# A Minibinder for a Bacterial Phosphatase Domain

The target, a bacterial protein containing a tyrosine-specific protein phosphatase domain: MGRPANEVASRGTTLEAGGEKREATAMPNWVIEGVLATSPRPGFRPGPEHSVPAGVVEEWLLETLEFGISSVICLIGRDQLWLYRKSVPEGLIERYRSAGLHVEHIGTQDQQTHPFTPEQYDRAWHAFKRMPKPVLVHCSAGMDRTGRIVKHILDQLGSGEGSAAAG

The starting design, a 78-residue minibinder: SDEEALEEIRAFLRVFAKIIGWEFTEEDIDDLAKTILKQGFEKDEKEFKAIMKEKKLSKKDVEILDKEMEKIKKAINQ

Predicted starting complex, target first:
Amino acid sequence: MGRPANEVASRGTTLEAGGEKREATAMPNWVIEGVLATSPRPGFRPGPEHSVPAGVVEEWLLETLEFGISSVICLIGRDQLWLYRKSVPEGLIERYRSAGLHVEHIGTQDQQTHPFTPEQYDRAWHAFKRMPKPVLVHCSAGMDRTGRIVKHILDQLGSGEGSAAAG
Amino acid sequence: SDEEALEEIRAFLRVFAKIIGWEFTEEDIDDLAKTILKQGFEKDEKEFKAIMKEKKLSKKDVEILDKEMEKIKKAINQ
């Protein structure tokens, strides 16, 4: 089952390096090819939060599975999970699991008012080590909360702690 | 009554969204209210209270929203 990162890289990096760079894709972006990716949540848009339609969630799931993702570390809190109330009766996390994804939910809100605790960083690291790769980490926009968790994971990999999980 | 409960749920959703800075369309509000009533308000009430705590809303805003949720429960039990 050794899925090489180069096949996934062609899906995630098929955008030509020729004159135009576009970041307007809903697809995950690799942090470590074939191992660790990031993305926005389903239906993310800048500005006020909105109720997310079912079709948007299903498209996100299809794209995530086609990208080869096996596991998700989901960082959105109860407020953002409720935005799927109309479209996903069982809840977004359960929908991910029913789609075949392994899921660790470490829900937080704005980092100004709910910064990650050391325990939550530890949970994210251990989830990353346990879960089948590739692992997708997402928050809302895929920037702040996701970036902090990803940085922690990368720091742990660089320190050699649990390095077997990276391989 | 169901009709009275739907109206109270719609009213709550408008106030809730305004307080926390969300933008729901009228279509969203209608669909959400029907979903909440059909599936049972108790679960959504728990989630609303958890969201209110996480957002650290003022005591005044919490009281407003709690009162609106009590109106919903009364209307459901009519």

The target site centred on a helical stretch where Trp82 and Leu83 lay among the charged Arg78, Asp79, Arg85 and Lys86. Loops added Pro48 through Ser51, Gln109 and His114. The starting binder met this surface with its second and third helices and the loop preceding helix 2. All structures and binding outcomes described here were computed, and none was checked by experiment.

Each step altered the parent, meaning the best design up to that point.

## Step 1: Position 48

Histidine in place of Phe48 was predicted to leave binding essentially unchanged, and the parent was retained. Either ring, projecting from helix 3, lay against the target's Trp82, which the binder's Leu13 also reached in the variant. A flat, more polar ring apparently served as well.

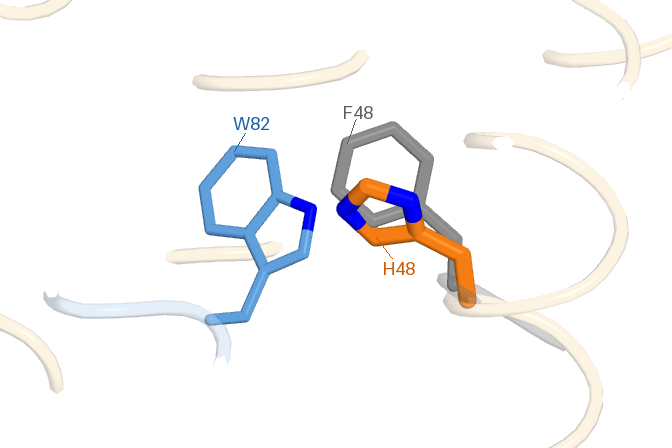
Histidine (orange) in place of the binder's Phe48 (gray), with target Trp82 (blue). Dashes in these pictures mark polar contacts in a single prediction; the text goes by what most predictions agree on, which may be fewer bonds.

## Step 2: Position 32

Glutamate in place of Leu32 was predicted to impair binding and was discarded. This helix 2 leucine had rested against target Trp82, Arg85 and Lys86. Glutamate kept those neighbours and formed a salt bridge with Arg85, but the binder's Asp28 and Asp31 lost their packing against target Ser51 and Lys86, respectively. Burying a carboxylate beside the tryptophan probably cost more than the ion pair returned.

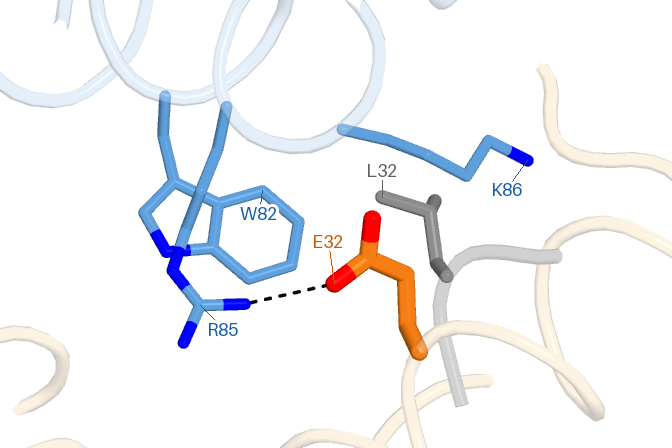
Glutamate in place of Leu32, with target Trp82, Arg85 and Lys86.

## Step 3: Position 23

Serine in place of Glu23 made little difference to predicted binding and was not adopted. Both loop residues touched target Pro48 and shared a backbone-to-backbone hydrogen bond with target Glu49, an interaction that requires no particular side chain.

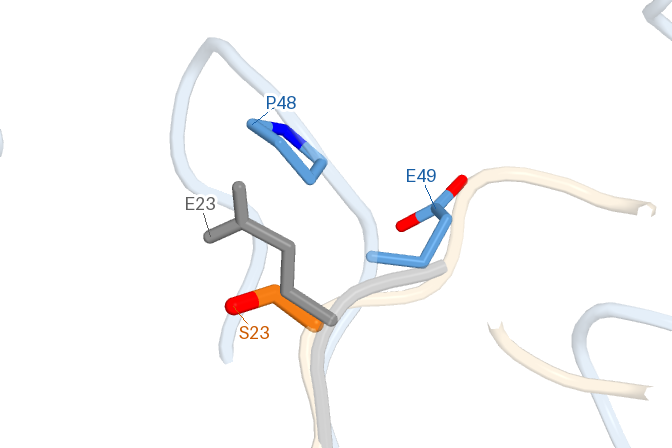
Serine in place of Glu23, with target Pro48 and Glu49.

## Step 4: Position 56

With asparagine in place of Lys56, predicted binding held level and the parent stood. The loop lysine had only grazed target Thr113 and His114, and asparagine found no lasting partner, so there was seemingly little to lose.

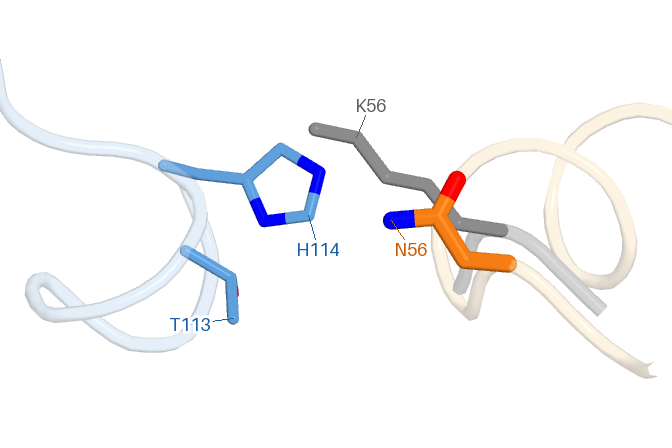
Asparagine in place of Lys56, with target Thr113 and His114.

## Step 5: Positions 20, 22 and 47

Leucine in place of Ile20, tyrosine in place of Trp22 and valine in place of Glu47 were together predicted to improve binding. This variant became the parent.

In the binder's loop, Trp22 had lain against target Glu49, Asp79, Trp82 and Leu83. Tyrosine kept the Glu49 and Leu83 contacts and added a hydrogen bond to the backbone of Asp79. Position 20, in helix 1, had no persistent target contact before or after, while Val47, in helix 3, merely brushed Trp82. Elsewhere, the binder's Leu13 gained contact with Trp82 as Ile36 lost it. Tyrosine's combination of ring and hydroxyl is a plausible explanation, but that substitution was never tested alone.

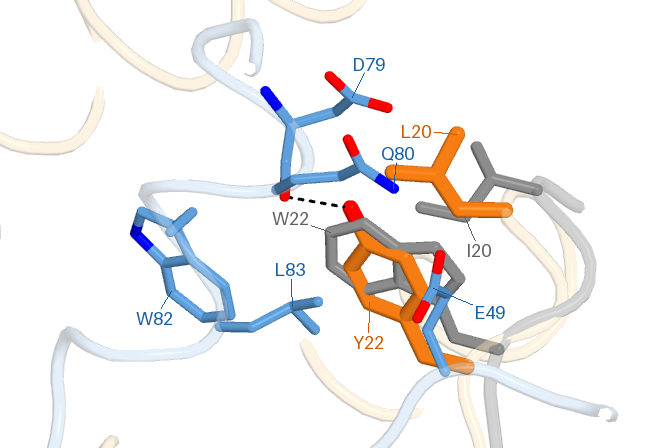
Tyrosine in place of Trp22 and leucine in place of Ile20, with target Glu49, Asp79, Trp82 and Leu83.

## Step 6: Position 54

Arginine in place of Glu54 was predicted to impair binding severely and was rejected. From helix 3, the glutamate had leaned on target Arg78 and formed a salt bridge with it, besides making a backbone hydrogen bond to target His114. The variant could not be placed reliably on the target. Its contacts were therefore unknown, although repulsion between the arginines is a likely cause.

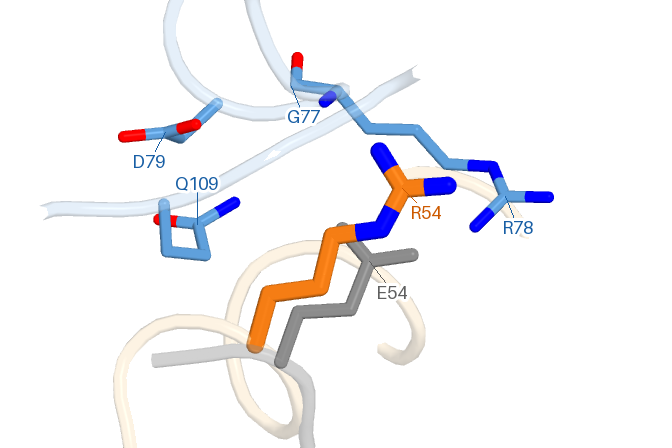
Arginine in place of Glu54, overlaid on the parent's pose, with target Arg78, Asp79 and Gln109.

## Step 7: Position 35

Leucine in place of Thr35 was predicted to improve binding and was carried forward. Threonine, in helix 2, had scarcely reached target Arg85, whereas leucine settled against both Arg85 and Lys86. These basic residues carry their charges on long hydrocarbon stems, which probably offered a good surface for the larger, nonpolar side chain.

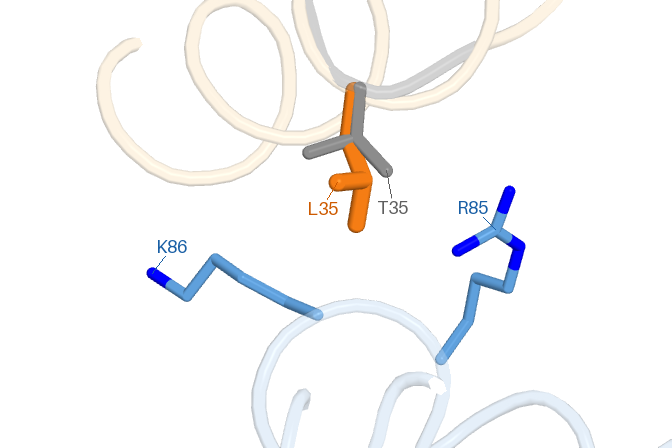
Leucine in place of Thr35, with target Arg85 and Lys86.

## Step 8: Positions 45, 47 and 50

Lysine in place of Glu45, glutamate in place of Val47 and leucine in place of Ala50, all in helix 3, had no clear net effect on predicted binding. None was kept. Position 45 stayed out of the interface, and Leu50 met target Arg78 as alanine had. Glu47 gained a salt bridge to Arg78 while the binder's Glu54 lost its own, suggesting an even exchange.

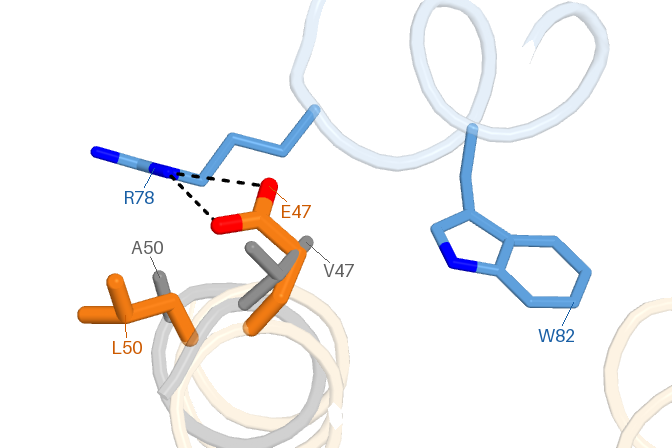
Glutamate in place of Val47 and leucine in place of Ala50, with target Arg78 and Trp82.

## Step 9: Positions 13, 22 and 48

Lysine in place of Leu13, tryptophan in place of Tyr22 and tyrosine in place of Phe48 were predicted to impair binding greatly, so the parent remained. Tyr48 still met target Trp82, but positions 13 and 16 of the binder's first helix no longer did. Trp22 only skimmed target Glu49, without the former Leu83 contact or hydrogen bond to Asp79. The nonpolar cluster appeared to have loosened, though no single substitution could be blamed.

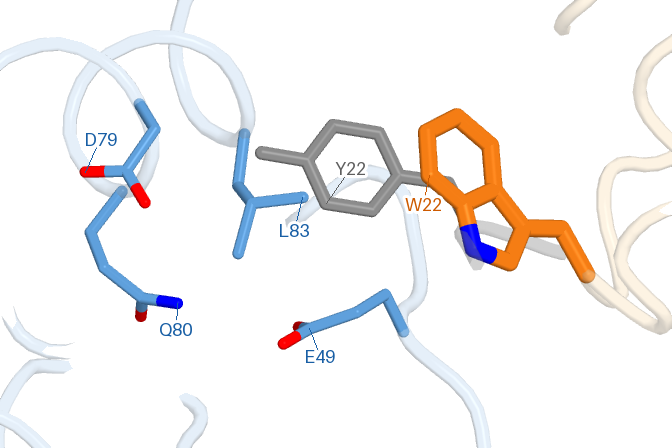
Tryptophan in place of Tyr22, with target Glu49, Asp79 and Leu83.

## Step 10: Positions 31, 35 and 39

Serine in place of Asp31, tryptophan in place of Leu35 and isoleucine in place of Gln39 sharply impaired predicted binding and were dropped. Along helix 2, Ser31 reduced a salt bridge with target Lys86 to a hydrogen bond. Trp35 contacted target Arg85 and Pro89 but left Lys86, and Ile39 could not reproduce glutamine's hydrogen bond to Arg85. The combined losses at this basic patch probably explain the result.

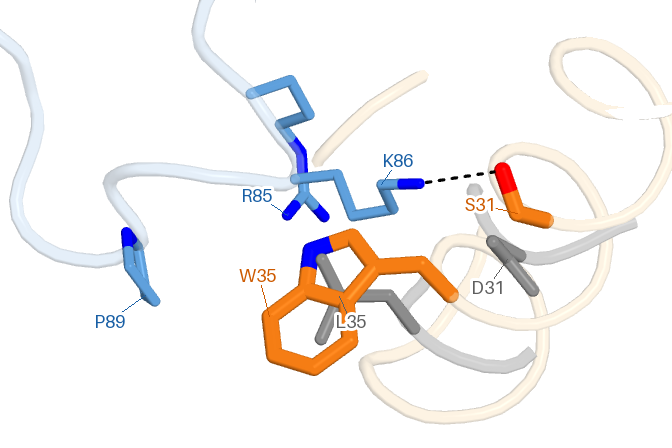
Tryptophan in place of Leu35 and serine in place of Asp31, with target Arg85, Lys86 and Pro89.

## Step 11: Position 47

Glutamate in place of Val47, now alone, was predicted to be roughly neutral for binding and was not retained. Once more, target Arg78 took Glu47 as its salt-bridge partner and released the binder's Glu54. This reversal also suggested that valine had contributed little to the gain in step 5.

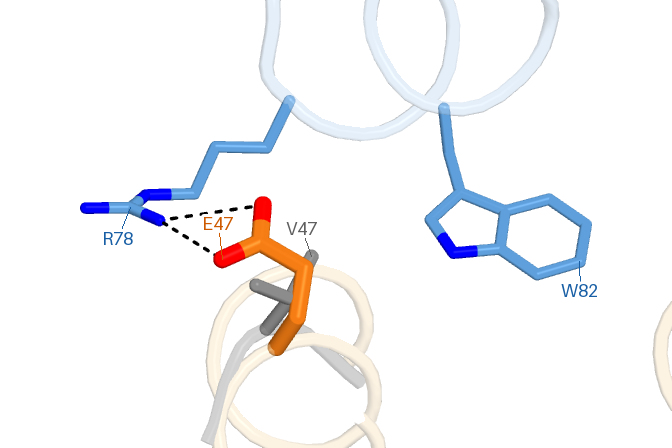
Glutamate in place of Val47, with target Arg78 and Trp82.

## Step 12: Positions 22, 51 and 54

With arginine in place of Tyr22, arginine in place of Ile51 and methionine in place of Glu54, predicted binding was heavily impaired, and the variant was set aside. No dependable binding arrangement emerged. In the parent, Ile51 of helix 3 had nestled among target Arg78, Asp79 and Trp82. Introducing charges at packed positions while removing Arg78's acidic partner was presumably too disruptive, but the effects could not be separated.

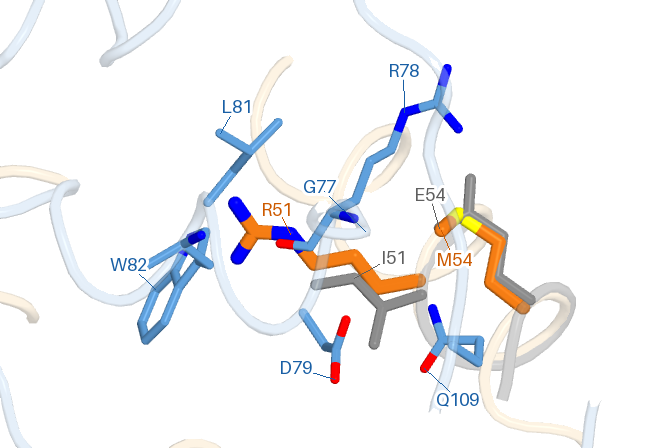
Arginine in place of Ile51 and methionine in place of Glu54, overlaid on the parent's pose, with target Arg78, Asp79 and Trp82.

## Step 13: Position 39

Glutamate in place of Gln39 left predicted binding much as it was, and the parent was kept. The hydrogen bond to target Arg85 became a salt bridge. The charge may have added little because the binder's Asp44 already paired with that arginine.

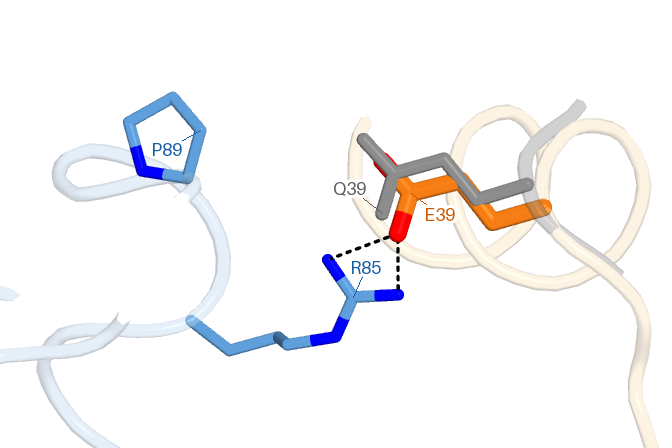
Glutamate in place of Gln39, with target Arg85 and Pro89.

## Step 14: Position 56

Glutamate in place of Lys56 was predicted neither to improve nor to impair binding appreciably, and was not adopted. Both side chains rested against target His114, so this loop position seemed indifferent to charge.

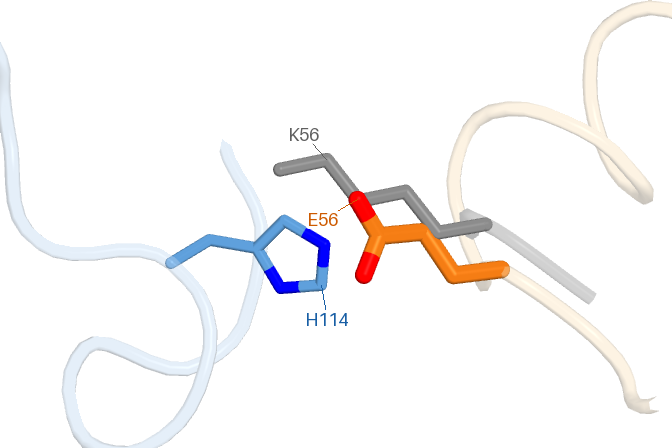
Glutamate in place of Lys56, with target His114.

## Step 15: Positions 23, 28 and 54

Tyrosine in place of Glu23, tryptophan in place of Asp28 and lysine in place of Glu54 were predicted to impair binding drastically and were rejected. The modelled complex was too uncertain to interpret. Asp28, in helix 2, had touched target Ser51 and paired with target Lys86, so acidic partners of both Lys86 and Arg78 were removed. The result echoed step 6, although the new aromatic residues may also have contributed.

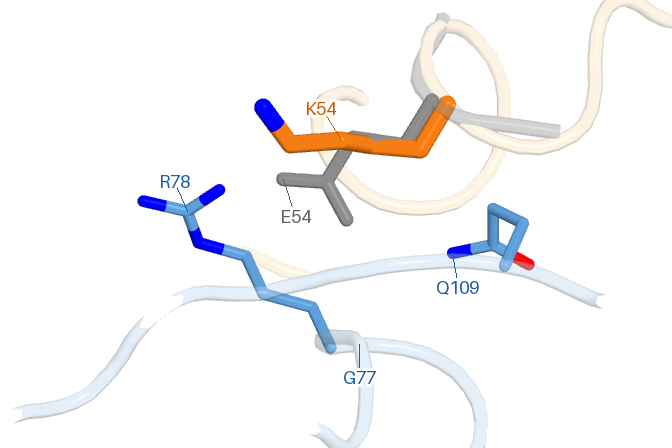
Lysine in place of Glu54, overlaid on the parent's pose, with target Gly77, Arg78 and Gln109.

## Step 16: Position 55

Threonine in place of Lys55 brought no appreciable change in predicted binding, and the parent stood. This helix 3 position stayed in contact with target Asp79 but lost its salt bridge, which therefore appeared dispensable.

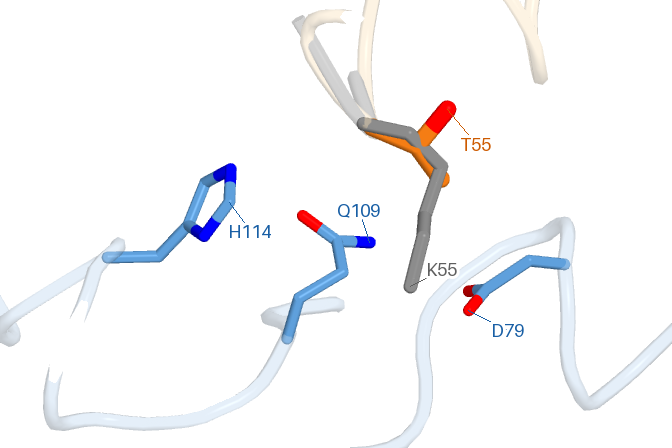
Threonine in place of Lys55, with target Asp79, Gln109 and His114.

## The final design and what the predictions favored

The best design was the one from step 7: SDEEALEEIRAFLRVFAKILGYEFTEEDIDDLAKLILKQGFEKDEKVFKAIMKEKKLSKKDVEILDKEMEKIKKAINQ

It carried Leu20, Tyr22, Leu35 and Val47, had a confidently modelled interface, and was predicted to bind far better than the starting design.

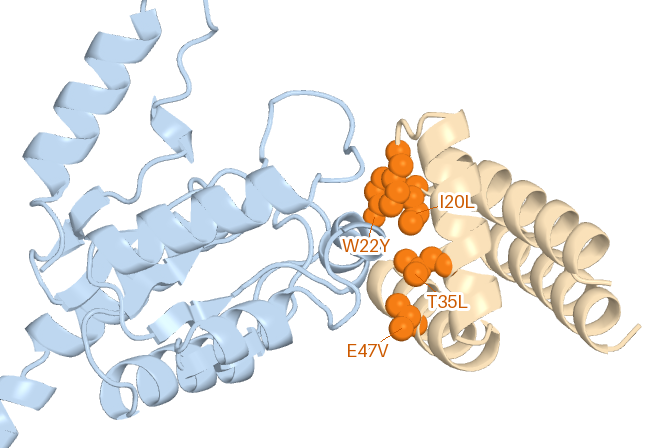
The final complex, with the target pale blue, the binder pale orange and the substituted side chains as orange spheres.

The predictions favored a nonpolar cradle for target Trp82, supplied by the binder's Leu13, Phe16, Phe24, Leu32, Phe48 and Ile51, with histidine tolerated at 48. Beside it, the best design used Tyr22 to contact target Leu83 and hydrogen-bond to the Asp79 backbone.

Around this core, they favored acidic partners for the target's basic residues: Glu54 for Arg78, Asp44 for Arg85, and Asp28 and Asp31 for Lys86. Leucine at binder position 35 and a hydrogen-bond acceptor at 39 completed the cover of Arg85 and Lys86. Positions 23, 47, 55 and 56 tolerated the single substitutions tried.

They disfavored a carboxylate at binder position 32 and a positive charge at 54, and every variant lacking Glu54 fared far worse. Combinations that put charges into the nonpolar cradle, or stripped polar partners from target Arg85 and Lys86, were also predicted to impair binding greatly. New salt bridges alone brought no predicted gain.